# Sequence Changes in a Minibinder Against a DsrE Family Protein

The target was a DsrE family protein from Actinomycetota, possibly a single domain of it. The binder was an 80-residue minibinder.

Target sequence: MKILYLGITGASDPTRASIPLHVAANGSVEAGQECAVVLAGDATELVSRETAERVEGVGVPPAKELFQKLLDHQVPVYV

Starting design: SFDKFDKYVPSIAAALSLFLKDEYGVPDDRLDALFKAKTAEDLMKRFSKVFKEHMGDPKARVRIQFLDEDNPDTLIIPAN

The starting design met the target through two elements. From its helix 1, F5, Y8, I12, A15, L18 and F19 lay against a largely nonpolar target surface that included L4, L6, I8, V38 and Y78, while E23 formed a salt bridge with target K2. Its strand 1 ran beside a target strand: R63 and Q65 shared backbone hydrogen bonds with target K2, L4 and L6, and L67 reached target Y5, I19 and V23.

Structures and binding effects alike were computed, the effects being inferred from modelled interfaces, and nothing was measured. Each mutant was compared with the current lead, the best design up to that point.

## 1. Mutant L67Y

Introducing L67Y was predicted to leave binding to the target about the same, so L67 was kept. In strand 1, L67 had touched target Y5, I19 and V23. Y67 kept Y5 and I19, exchanged V23 for P20, and added a backbone hydrogen bond with target L6. The larger aromatic ring was probably tolerated because it still offered a nonpolar face to this patch.

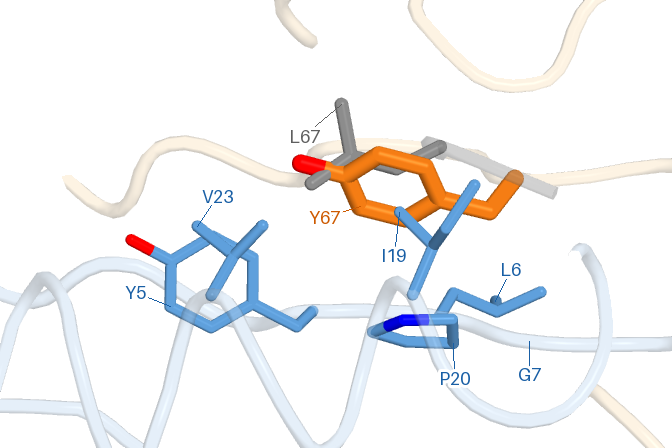
Close-up of L67Y with target residues Y5, L6, G7, I19, P20 and V23; the old side chain is gray, the new one orange and the target blue. Here and below, any dashes link polar atoms that lie close in one sampled model; some don't hold up in repeat predictions, and the text doesn't count them.

## 2. Mutant L16Y

L16Y was predicted to weaken binding to the target, and the current lead stood. L16, in helix 1, had made only slight contact with target L4. The model gave no reliable placement for Y16, so its new contacts cannot be described. The added bulk may have been hard to fit at this point of the helix.

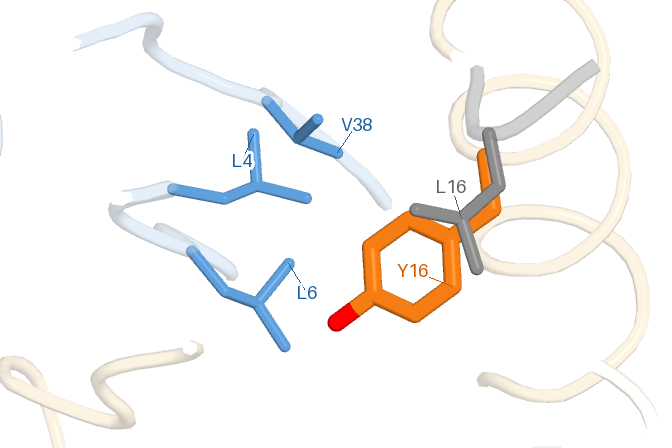
Close-up of L16Y with target residues L4, L6 and V38.

## 3. Mutant Y24G, R63L, E69W

Together, Y24G, R63L and E69W appeared to impair predicted binding to the target, and none was carried forward. R63, in strand 1, had lain against target M1 and I3 and shared backbone hydrogen bonds with K2 and L4. Y24 in helix 1 and E69 in a loop had only grazed target K2 and R16, respectively. The mutant's interface was not modelled reliably, so the three effects cannot be separated.

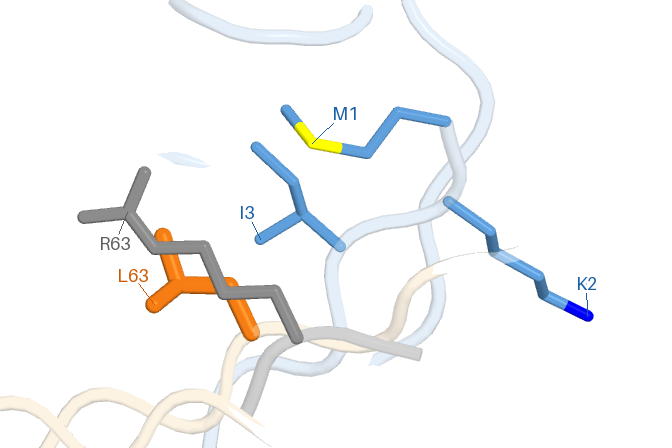
Close-up of R63L with target residues M1, K2 and I3.

## 4. Mutant Y8H

Consequence of Y8H: strengthened predicted binding, and the mutant became the current lead. Position 8, in helix 1, touched target I8 and G41 both before and after the substitution, although binder A15 lost its contact with target V38. Histidine is smaller and more polar than tyrosine, but the listed contacts do not explain the gain.

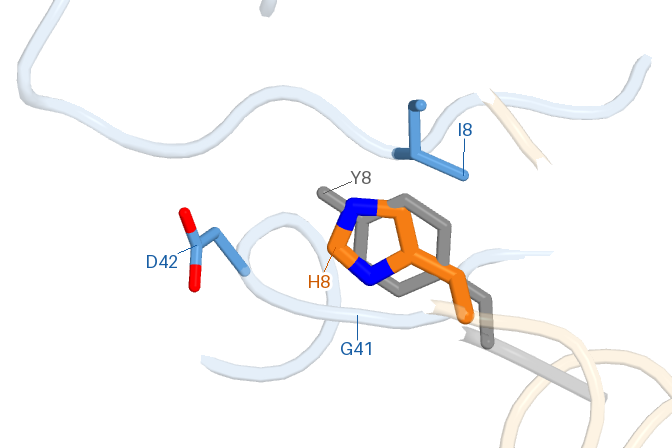
Close-up of Y8H with target residues I8, G41 and D42.

## 5. Mutant A15D, Q65T

The predicted interface of the A15D, Q65T mutant was likely worse than that of the current lead, which was retained. A15, in helix 1, had rested on target Y78 and V79. Q65, in strand 1, had covered target I3 and Y5 while its backbone paired with L4 and L6. No dependable pose showed what replaced these contacts. A charge at position 15, facing nonpolar surface, may have been costly, but the pair was not separated.

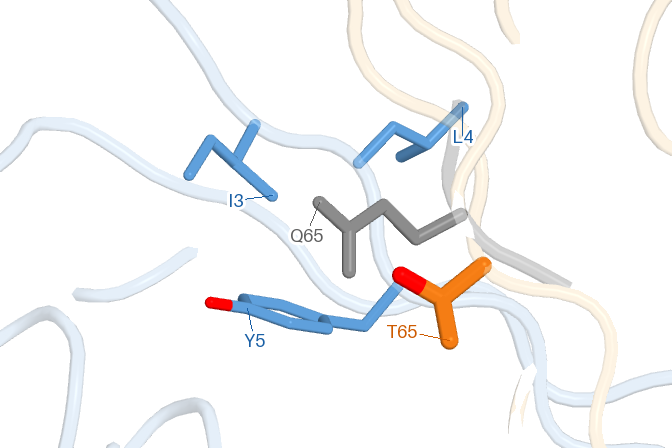
Close-up of Q65T with target residues I3, L4 and Y5.

## 6. Mutant F19K

Introducing F19K was predicted to lower binding to the target greatly, and F19 was kept. Near the middle of the helix 1 contact surface, F19 had lain against target K2, L4 and Y78. The position of K19 was not modelled with confidence. The substitution exchanged a large aromatic group for a positive charge close to target K2, also positive, which plausibly accounts for the size of the loss.

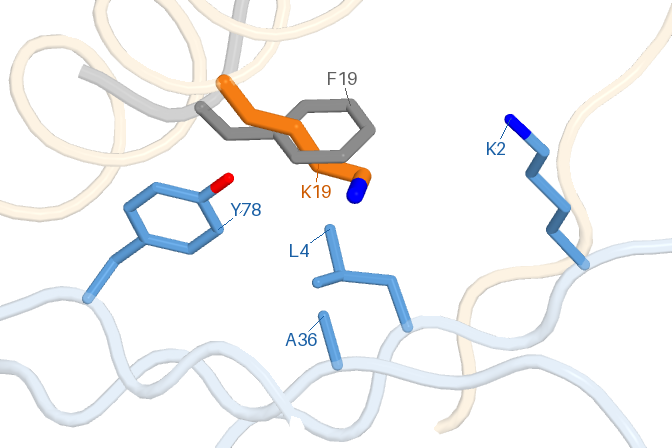
Close-up of F19K with target residues K2, L4, A36 and Y78.

## 7. Mutant L16Q, R61Q, D68W

L16Q, R61Q and D68W together were predicted to weaken binding to the target severely, and all three were dropped. L16 had touched target L4 and V38 lightly, R61 in strand 1 had covered M1, and D68 in a loop had met I8 and hydrogen-bonded to T9. The replacements had no trustworthy pose. Glutamine at position 16 put a polar group near nonpolar residues, but the share of each substitution is unknown.

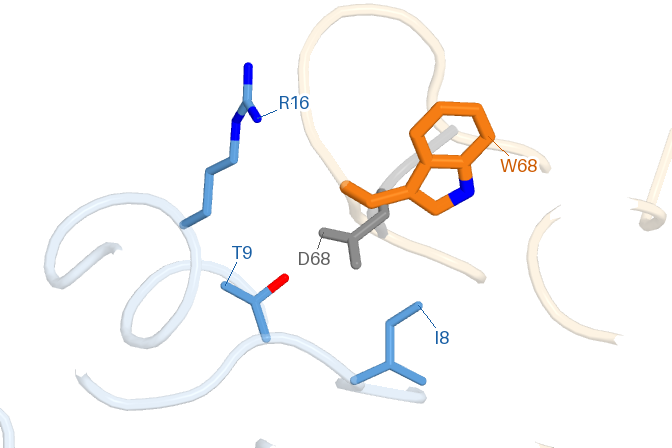
Close-up of D68W with target residues I8, T9 and R16.

## 8. Mutant L67I

L67I appeared to improve predicted binding to the target, and the mutant became the current lead. L67 had touched target Y5, I19, P20 and V23. I67 kept I19 and P20, gained L6, and retained the backbone hydrogen bond with L6, while binder R61 gained one with target K2. Isoleucine preserved the nonpolar character of the position, but the mixed contact changes do not clearly explain the improvement.

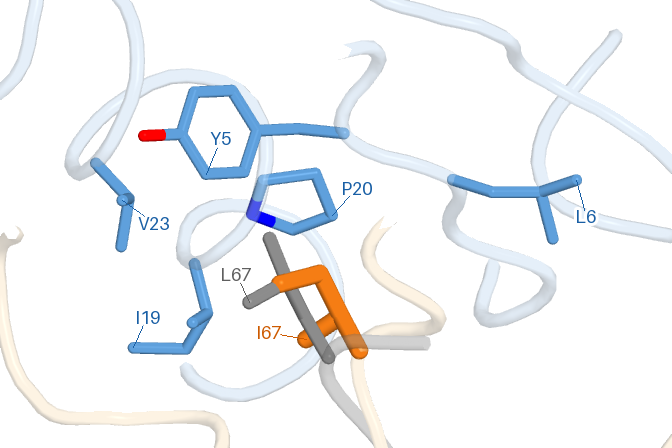
Close-up of L67I with target residues Y5, L6, I19, P20 and V23.

## 9. Mutant E69G

Consequence of E69G: strengthened predicted binding, and G69 was carried forward. E69, in a loop, had formed a salt bridge with target R16, whereas G69 only skimmed R16 and I19. Elsewhere, binder Q65 regained target I3, I67 regained Y5 but lost L6, and the backbone of D68 hydrogen-bonded to R16. The salt bridge therefore seemed dispensable, perhaps because neighbouring contacts compensated.

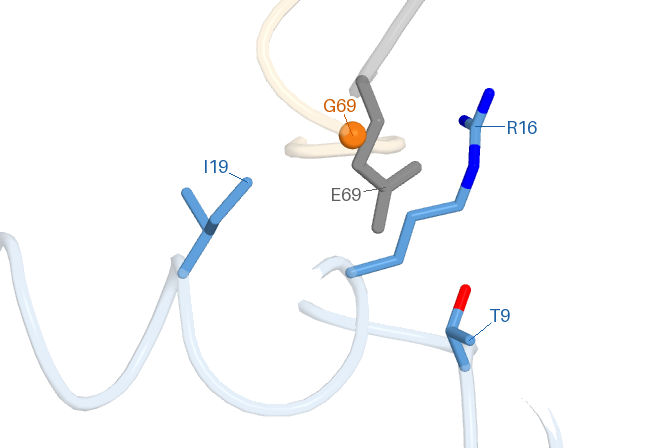
Close-up of E69G with target residues T9, R16 and I19.

## 10. Mutant F5T, L18E, I64L

The predicted interface of the F5T, L18E, I64L mutant was likely far worse than that of the current lead, which stood. In helix 1, F5 had lain against target L6 and I8, but T5 only brushed I8. E18 still touched target Y78, and L64 in strand 1 still touched L4. Binder Q65 lost I3, and D68 lost its backbone hydrogen bond to R16. The smaller, more polar T5 may have contributed, though the substitutions were not isolated.

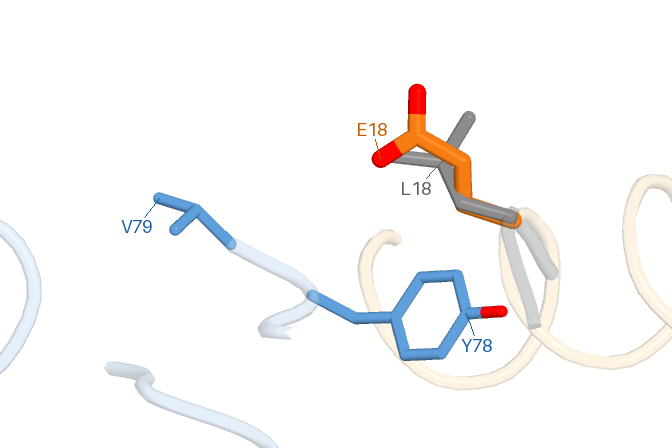
Close-up of L18E with target residues Y78 and V79.

## 11. Mutant S11T, R63F, I64E

Introducing S11T, R63F and I64E together was predicted to lower binding to the target greatly, and none was kept. S11, in helix 1, had rested on target A40, its side chain hydrogen-bonding to the backbone of G41. In strand 1, R63 had covered M1 and I3 and paired with K2 and L4, while I64 had met L4. The new contacts could not be modelled reliably. Placing the charged E64 near nonpolar L4 was a plausible liability, but not a proven sole cause.

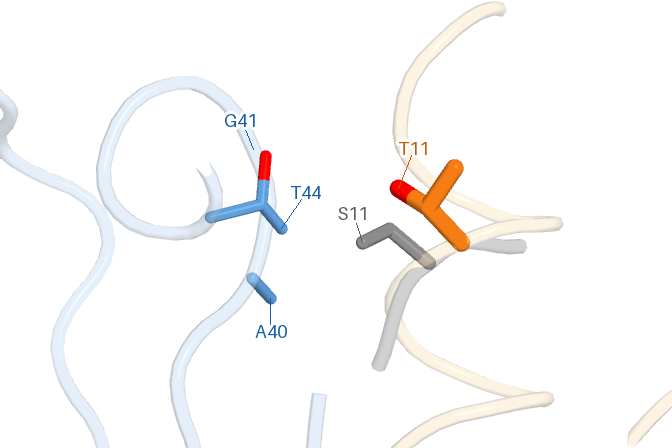
Close-up of S11T, laid onto the earlier design's pose, with target residues A40, G41 and T44.

## 12. Mutant F66P, I67L, N80D

F66P, I67L and N80D together were predicted to weaken binding to the target severely, and the current lead was retained. The whole pose shifted. In strand 1, P66 lost F66's contact with target L6, and L67 exchanged Y5, I19, P20 and its backbone bond with L6 for V23 alone. At the chain's end, D80 gained M1. Other new contacts did not offset the predicted loss. Proline generally suits strands poorly and may have disturbed this one.

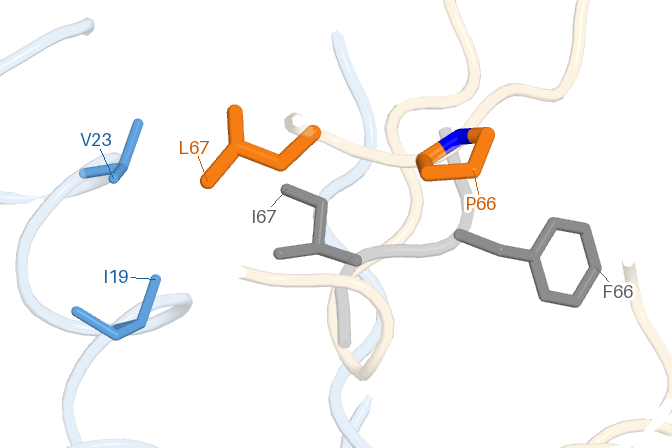
Close-up of I67L and F66P, with the old binder laid onto the new pose, and target residues I19 and V23.

## 13. Mutant L18A, Q65I

L18A and Q65I together appeared to improve predicted binding to the target, and both entered the current lead. In helix 1, A18 met target Y78 more lightly than L18 had. In strand 1, I65 kept Q65's contacts with I3 and Y5 and its backbone bonds with L4 and L6. A nonpolar side chain probably suited I3 and Y5 better, but the two effects were not separated.

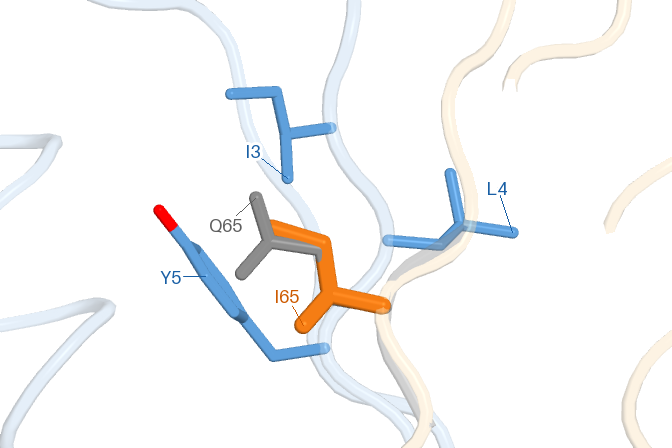
Close-up of Q65I with target residues I3, L4 and Y5.

## 14. Mutant K4R, D22G, I76D

Consequence of K4R, D22G and I76D together: strengthened predicted binding, and all three were carried forward. In helix 1, R4 lost K4's slight contact with target I8, and G22 met Y78 less closely than D22 had. Position 76, in strand 2, made no steady target contact before or after. Binder A18, F19 and D68 gained Y78, A36 and I8, but F5, H8 and I12 each lost a contact. The contacts alone do not explain the result.

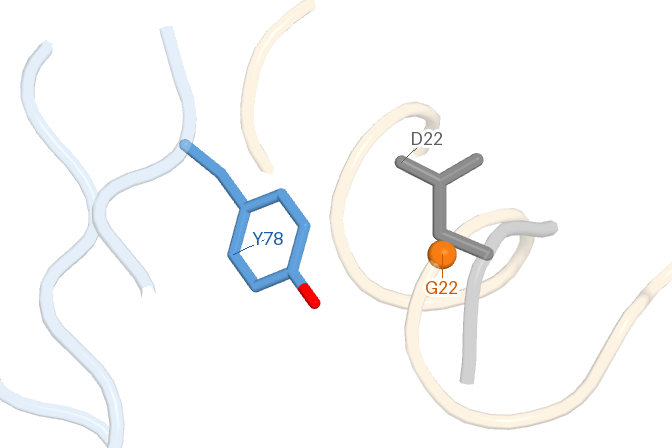
Close-up of D22G with target residue Y78.

## 15. Mutant E41K, A60V, I64V

The predicted interface of the E41K, A60V, I64V mutant was likely better than that of the current lead, which it replaced. Position 41, in helix 3, and position 60, in a loop, had no steady target contact before or after. In strand 1, V64 kept I64's contact with target L4. Valine remained nonpolar there, but the contacts do not reveal the source of the gain.

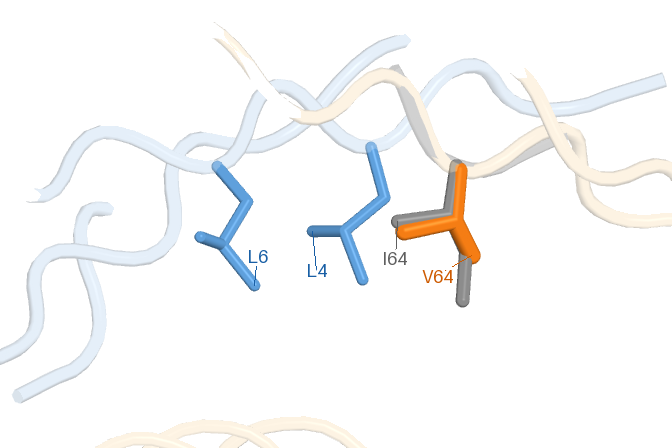
Close-up of I64V with target residues L4 and L6.

## 16. Mutant A15Q, V64A

Introducing A15Q and V64A together was predicted to lower binding to the target greatly, and neither was kept. Q15 retained target V38 and V79, added A40, and hydrogen-bonded through its side chain to the backbone of V79. A64, however, only grazed L4, which V64 had covered. The smaller side chain at position 64 may have cost more than Q15's extra contacts returned, though the pair leaves this open.

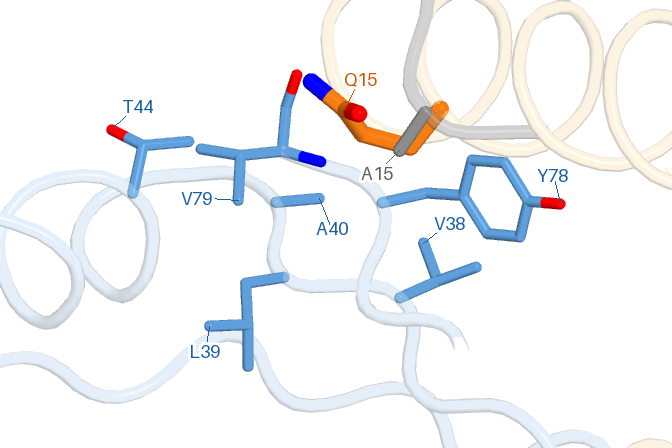
Close-up of A15Q with target residues V38, L39, A40, T44, Y78 and V79.

## The final design

The best design overall was the E41K, A60V, I64V mutant, which also carried every earlier accepted substitution. It was predicted to bind far better than the starting design, through a confidently modelled interface.

Final design: SFDRFDKHVPSIAAALSAFLKGEYGVPDDRLDALFKAKTAKDLMKRFSKVFKEHMGDPKVRVRVIFIDGDNPDTLDIPAN

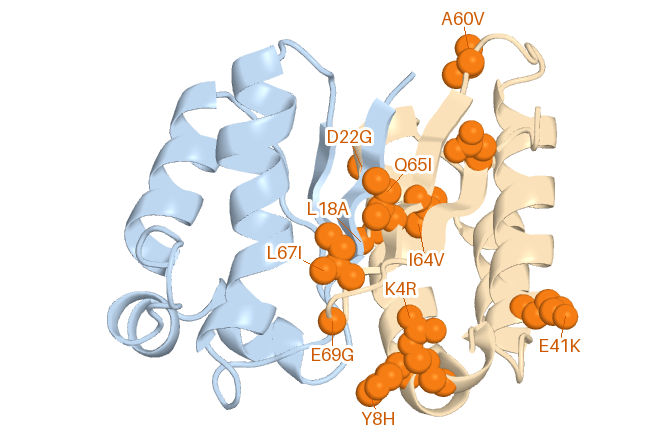
The whole final complex, with the target pale blue, the binder pale orange, and side chains that differ from the start shown as orange spheres.

## What this target wants from a binder

The predictions favored a helix and a strand that together covered the target's nonpolar surface. F19 was the clearest helix anchor: lysine alone there brought a large predicted loss. Position 16 favored leucine over tyrosine, and glutamine appeared only in a failing combination. Position 15 favored small, nonpolar alanine, since aspartate and glutamine both occurred in weakened mutants, though never alone. Position 8 favored histidine over tyrosine.

In the strand, position 67 favored isoleucine, with leucine and tyrosine roughly equal in the one direct comparison. Position 65 seemed to suit isoleucine, and position 64 a branched nonpolar residue such as valine or isoleucine; leucine, glutamate and alanine at 64 all came in poorly predicted combinations. Retaining R63 and F66 was also favored, on similarly combined evidence.

The predictions advised against charge facing the nonpolar patch and against proline in the strand, the latter from a single combined mutant. They also cautioned against counting contacts: glycine at position 69 was favored despite losing a salt bridge, whereas glutamine at position 15 gained a hydrogen bond in a mutant predicted to be much weaker.